A tyrosine set in a loop, with an arginine just before it and a lysine close behind, was the most distinctive residue of this site. The target was a YD repeat-containing protein from Eubacteriales, possibly a single domain of it, and the binder was a helical miniprotein of 94 residues.

Target sequence: MKLIGYREANFRPDNGKGEEIKGYMIYLGNEIDPRRGGGMEAERQYLTQSKIDREGISLPELCGKDVNVYYNRYGKIASIRPMDD

Starting binder: QSYSEALLAIFKKRVQKLLSKGKITDKIVEEIAEAIYDLGRGNDELKIRILDILMKEGNKNGMQPENFFKVYDLLAKRGVKQSVLDEFIKMFKQ

That tyrosine, the target's Y74, was flanked by D52, M55 and K56 from the binder's third helix, and by M91 and Q94 near its C-terminus. The binder's fourth and fifth helices lay against the target's strand residues F11, I21, M25 and Y46, with R44 nearby. Every structure and binding outcome described here was computed, and none was measured. Each variant carried swaps in the binder and was compared with the running best, initially the starting design.

## Variant 1: positions 65 and 76

P65→G + A76→V ranked lower than the starting design. P65, in the fourth helix, had rested against the target's F11, M25 and Y46, whereas glycine only grazed F11. Binder position 76 went from brushing the target's D14 to making no lasting contact. The binder's Q64 found new partners, but both it and E66 lost their polar links to the target's R44. Removing the proline ring probably left a hydrophobic patch uncovered, although the valine may have contributed to the decline.

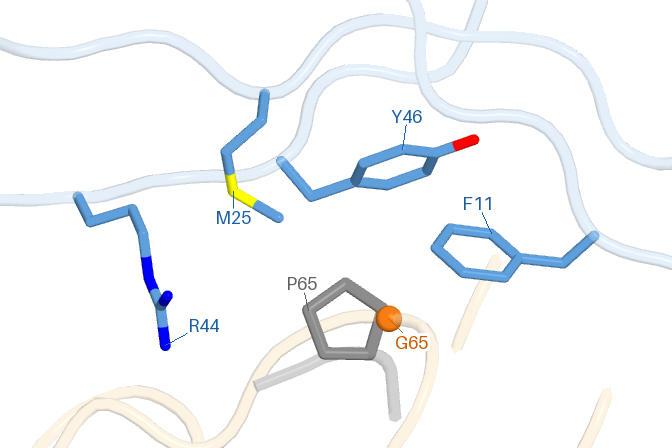
P65→G beside the target's F11, M25, R44 and Y46, with the old side chain in gray, the new one in orange and target residues in blue. The close-ups each come from a single predicted structure, whose polar contacts are dashed; the discussion ignores those that don't recur across predictions.

## Variant 2: positions 52 and 55

D52→Y + M55→Y was strongly disfavored by the calculation. In the third helix, D52 had formed a salt bridge with the target's R73 and a hydrogen bond to Y74, while M55 lay against Y74. The variant could not be placed reliably on the target, so its contacts were unknown. Two added rings may have crowded the loop, and tyrosine could not supply the aspartate's charge.

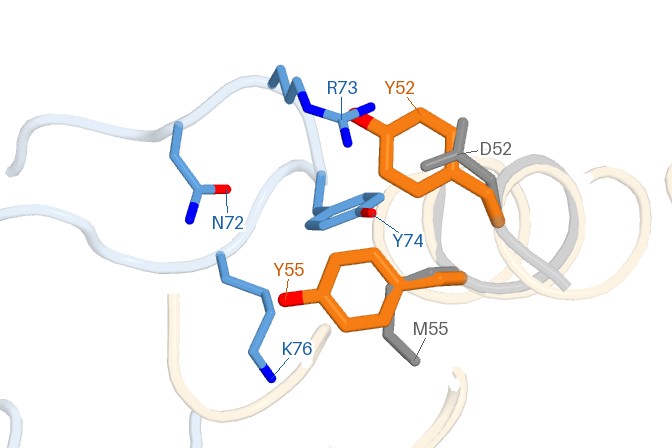
D52→Y + M55→Y laid onto the earlier design's pose, with the target's N72, R73, Y74 and K76.

## Variant 3: positions 69 and 91

F69→M + M91→P fell far behind in the prediction. F69 had spanned the target's F11, P13 and I21 from the fourth helix, and M91 had touched Y74 from the fifth. No dependable binding geometry emerged. Proline lacks the backbone hydrogen that a helix needs and may have distorted the binder's end, but its effect could not be separated from that of the methionine.

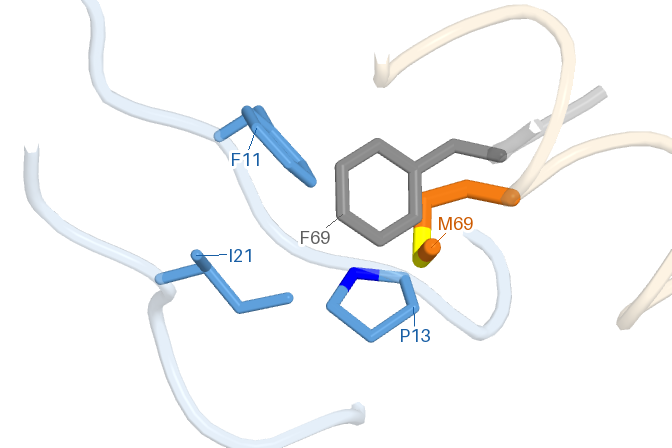
F69→M with the target's F11, P13 and I21.

## Variant 4: positions 66 and 92

E66→M + F92→T was predicted to bind much worse. E66, in the fourth helix, had paired with the target's R44 and touched F11. F92, in the fifth, had set its ring against the target's I21 and Y46 while its backbone hydrogen-bonded to K76. The new complex was too uncertain to interpret. Methionine carries no charge, and a small, branched threonine would be expected to cover much less hydrophobic surface than phenylalanine.

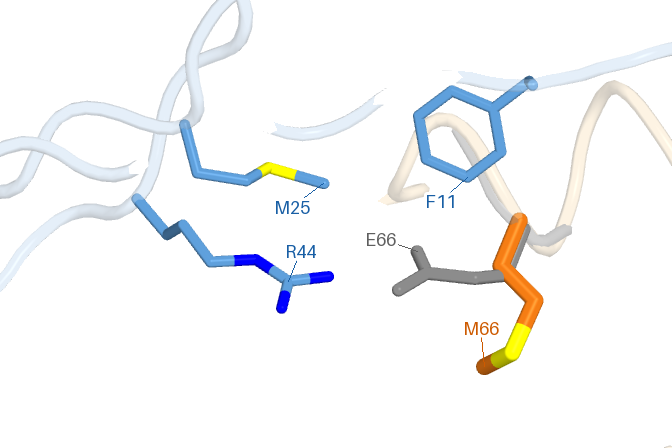
E66→M laid onto the earlier design's pose, near the target's F11, M25 and R44.

## Variant 5: positions 92 and 94

F92→W + Q94→P underperformed badly in silico. The terminal Q94 had leaned on the target's Y74 and made backbone hydrogen bonds to K51 and N72. Again there was no trustworthy pose. Tryptophan may have been too large for the space by the target's I21 and Y46, or proline may have bent the tail away from its partners.

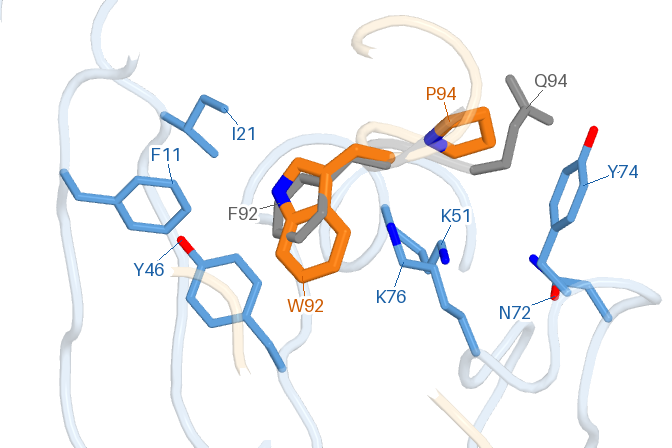
F92→W + Q94→P with the target's F11, I21, Y46, K51, N72, Y74 and K76.

## Variant 6: positions 65 and 94

P65→E + Q94→N came out behind in the prediction. The glutamate still touched the target's F11 and Y46 and gained a salt bridge to K76, but it lost M25. The shorter asparagine kept the backbone bond to the target's N72 while giving up K51 and Y74. New contacts elsewhere, including some with the target's N15, did not rescue the variant. As with glycine, replacing P65 cost the contact with M25, suggesting that a compact nonpolar ring suited this patch.

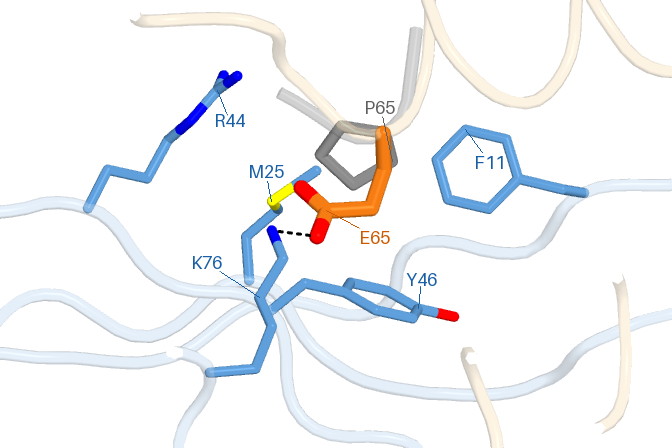
P65→E with the target's F11, M25, R44, Y46 and K76.

## Variant 7: positions 52 and 94

The calculation disfavored D52→Y + Q94→D. Tyrosine at 52 stayed against the target's Y74 but lost the hydrogen bond to it and the salt bridge to R73. Aspartate at 94 preserved the tail's contacts and picked up R73 itself, so supplying that charge pair from another position was apparently not enough. Because Y52 had an interpretable pose here, the larger setback in variant 2 may have owed something to M55→Y.

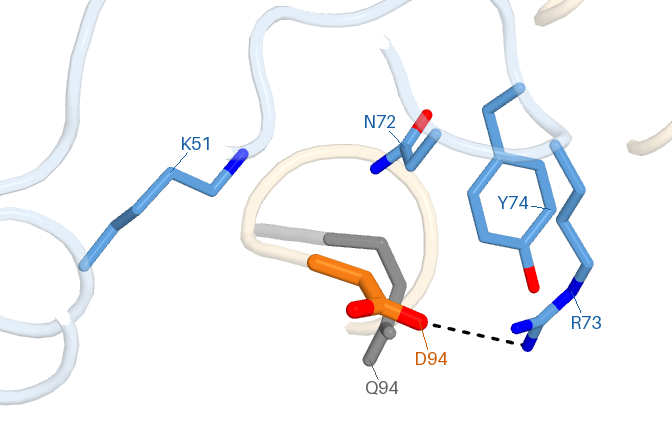
Q94→D with the target's K51, N72, R73 and Y74.

## Variant 8: positions 52 and 55

D52→K + M55→Q was predicted to bind worse. Lysine put a positive charge where aspartate had met the target's R73, and it made no persistent contact. Glutamine left the target's Y74 and merely brushed K76, and the binder's M91 also lost Y74. Charge repulsion and reduced nonpolar cover around the tyrosine were both plausible causes.

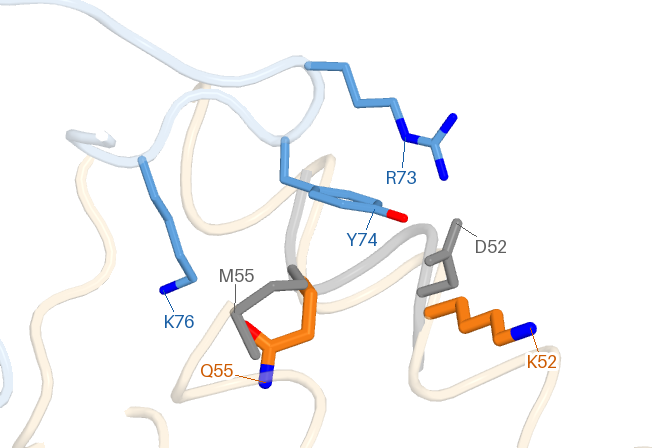
D52→K + M55→Q with the target's R73, Y74 and K76.

## Variant 9: positions 69 and 92

F69→K + F92→Y ranked below the running best. Lysine kept the target's F11 but traded P13 and I21 for a hydrogen bond to the backbone of R12 and a salt bridge with D14. Tyrosine at 92 reproduced the phenylalanine's contacts, while the binder's I89 slipped off the target's I21. The added polar contacts brought no net benefit, perhaps because charged and hydroxyl groups are costly to strip of water beside a hydrophobic surface.

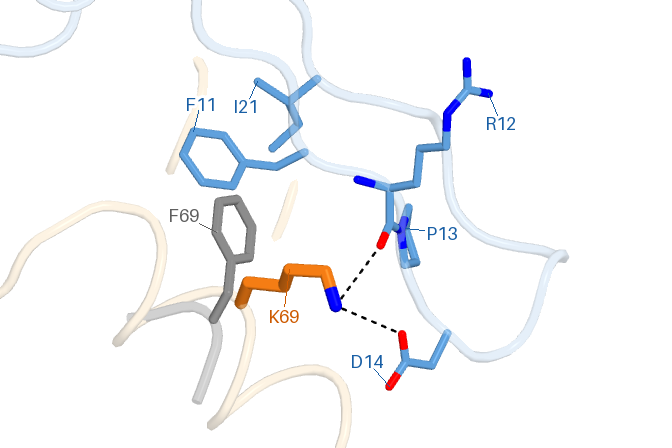
F69→K with the target's F11, R12, P13, D14 and I21.

## Variant 10: positions 52 and 92

D52→H + F92→Y also underperformed in silico. Histidine retained both the hydrogen bond and the packing with the target's Y74, but not the salt bridge to R73. This time Y92 lay against the target's Y46 and K76, losing I21 and its backbone hydrogen bond. Either swap could have been responsible, though the result fitted a preference for an acid at 52.

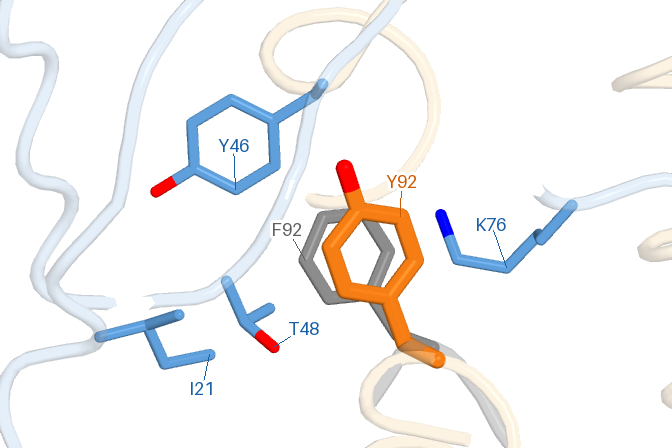
F92→Y with the target's I21, Y46, T48 and K76.

## Variant 11: positions 66 and 92

With E66→D + F92→E, the design ranked far lower. Its position on the target was unresolved. Aspartate shortened the side chain that had reached the target's R44, and glutamate put a charge where a ring had met I21 and Y46. Burying that charge would probably be expensive. Every replacement of F92 had now accompanied a decline, though always alongside another swap.

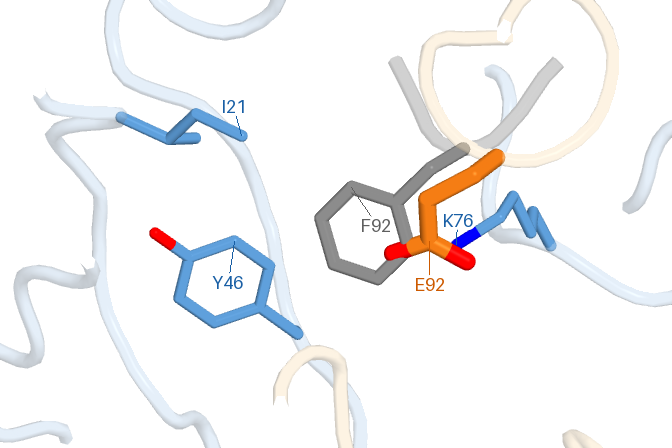
F92→E with the target's I21, Y46 and K76.

## Variant 12: positions 56 and 69

K56→M + F69→L came out ahead in the prediction. K56 had touched the target's Y74 while holding its positive charge close to R73. Methionine kept the packing and removed that like-charge pairing, a likely source of the gain. Leucine contacted only the target's F11, releasing P13 and I21, so its contacts did not explain an improvement. Elsewhere, the binder's K93 gained the target's T48, and N59 lost its hydrogen bond to the backbone of Y74. Both swaps were carried forward in the new running best.

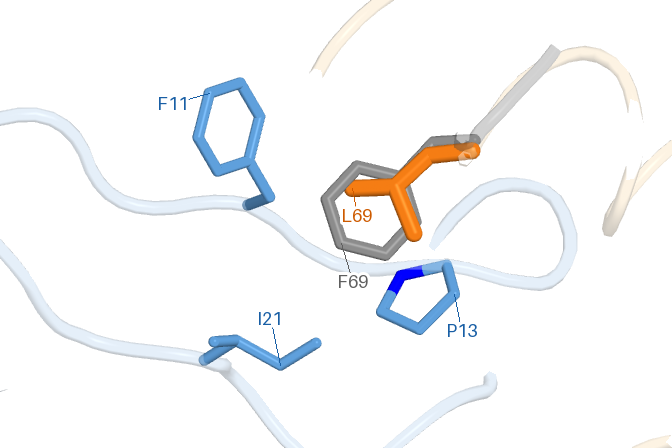
F69→L with the target's F11, P13 and I21.

## Variant 13: positions 66 and 93

E66→D + K93→R ranked lower than the new running best. E66 had touched the target's F11 and paired with R44, but aspartate hardly reached F11 and formed no salt bridge. In the fifth helix, arginine kept the lysine's contact with the target's I21 and lost T48. Both swaps conserved charge, which suggested that length and shape mattered too.

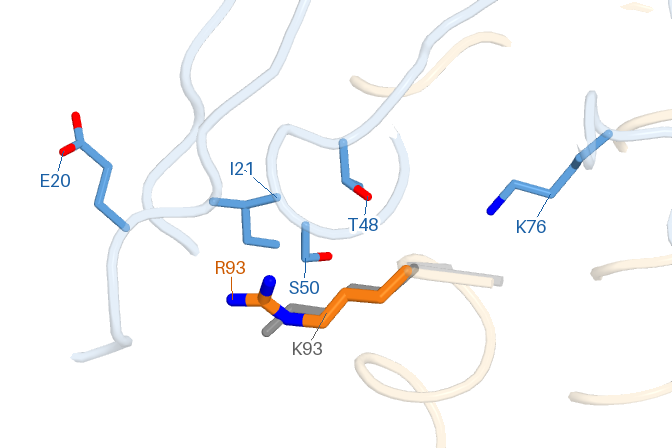
K93→R with the target's E20, I21, T48, S50 and K76.

## Variant 14: positions 59 and 62

N59→V + G62→D outperformed the running best in silico. N59, in the third helix, had been touching only the target's K76, whereas valine fitted against Y74, G75 and K76. G62, in the following loop, had made no steady contact, but aspartate lay against the target's R44 and formed a salt bridge with it, as the binder's E66 gave up its own. Closer nonpolar packing and a better placed acid could each have helped. Both swaps joined the running best.

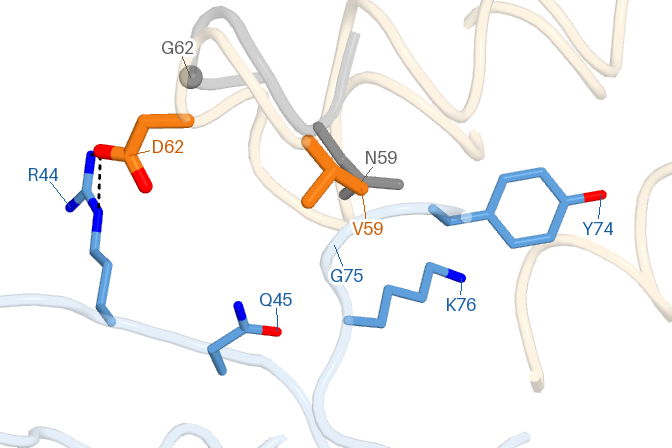
N59→V + G62→D with the target's R44, Q45, Y74, G75 and K76.

## Variant 15: positions 59 and 69

V59→W + L69→Y was predicted to bind far worse. Tryptophan touched the target's Y46 and K76 but abandoned Y74 and G75. Tyrosine left the target's F11 for R12, P13 and I21, with a hydrogen bond to the backbone of E19. The binder's D62 and Q64 no longer rested on the target's R44, and M55 lost K76. The larger rings seemed to have shifted the interface, giving up established contacts as they made their own.

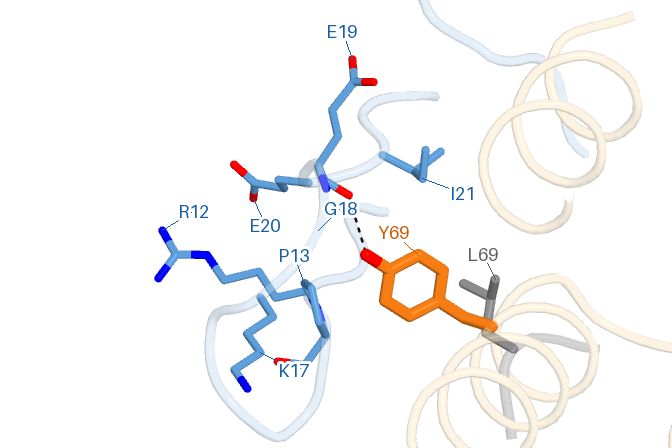
L69→Y with the target's R12, P13, I21 and the intervening K17 to E20.

## Variant 16: positions 52 and 66

D52→N + E66→M was disfavored by the calculation. Asparagine, nearly the same shape as aspartate, kept the hydrogen bond to the target's Y74 but lost the packing against it and the salt bridge to R73. Methionine sat more fully on the target's F11 than E66 had, and the binder's L69 gained I21. With packing added elsewhere, the loss at 52 was the likelier cause.

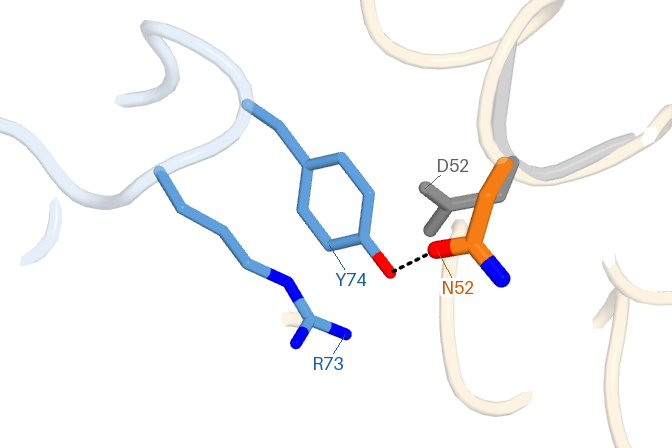
D52→N with the target's R73 and Y74.

## What the target wanted

The best design overall was variant 14, carrying K56→M + N59→V + G62→D + F69→L. It ranked far higher than the start, and its interface was predicted with confidence.

Final binder: QSYSEALLAIFKKRVQKLLSKGKITDKIVEEIAEAIYDLGRGNDELKIRILDILMMEGVKNDMQPENFLKVYDLLAKRGVKQSVLDEFIKMFKQ

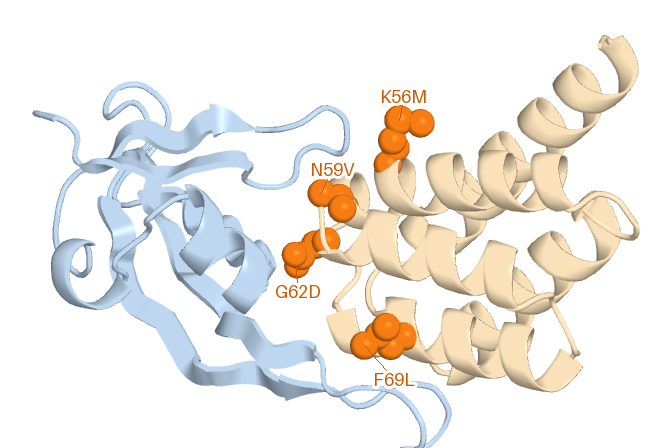
The whole final complex, with the target in pale blue, the binder in pale orange and side chains that differ from the start as orange spheres.

Because swaps came in pairs, the preferences at single positions remained inferences. Around the target's Y74, the predictions favored modest nonpolar side chains at binder positions 55, 56 and 59, supported by M91 and the Q94 tail. The target's arginines were best met by acids, with D52 facing R73 and D62 facing R44. On the strands, the favored arrangement placed P65 against the target's F11, M25 and Y46, L69 against F11, F92 against I21 and Y46, and K93 against I21 and T48.

The predictions argued against losing the acid at 52, placing positive charge near the target's R73, and putting large rings at 55 or 59. They also disfavored variants that replaced P65 or F92, shortened E66, brought polar groups to 69, or introduced proline near the C-terminus.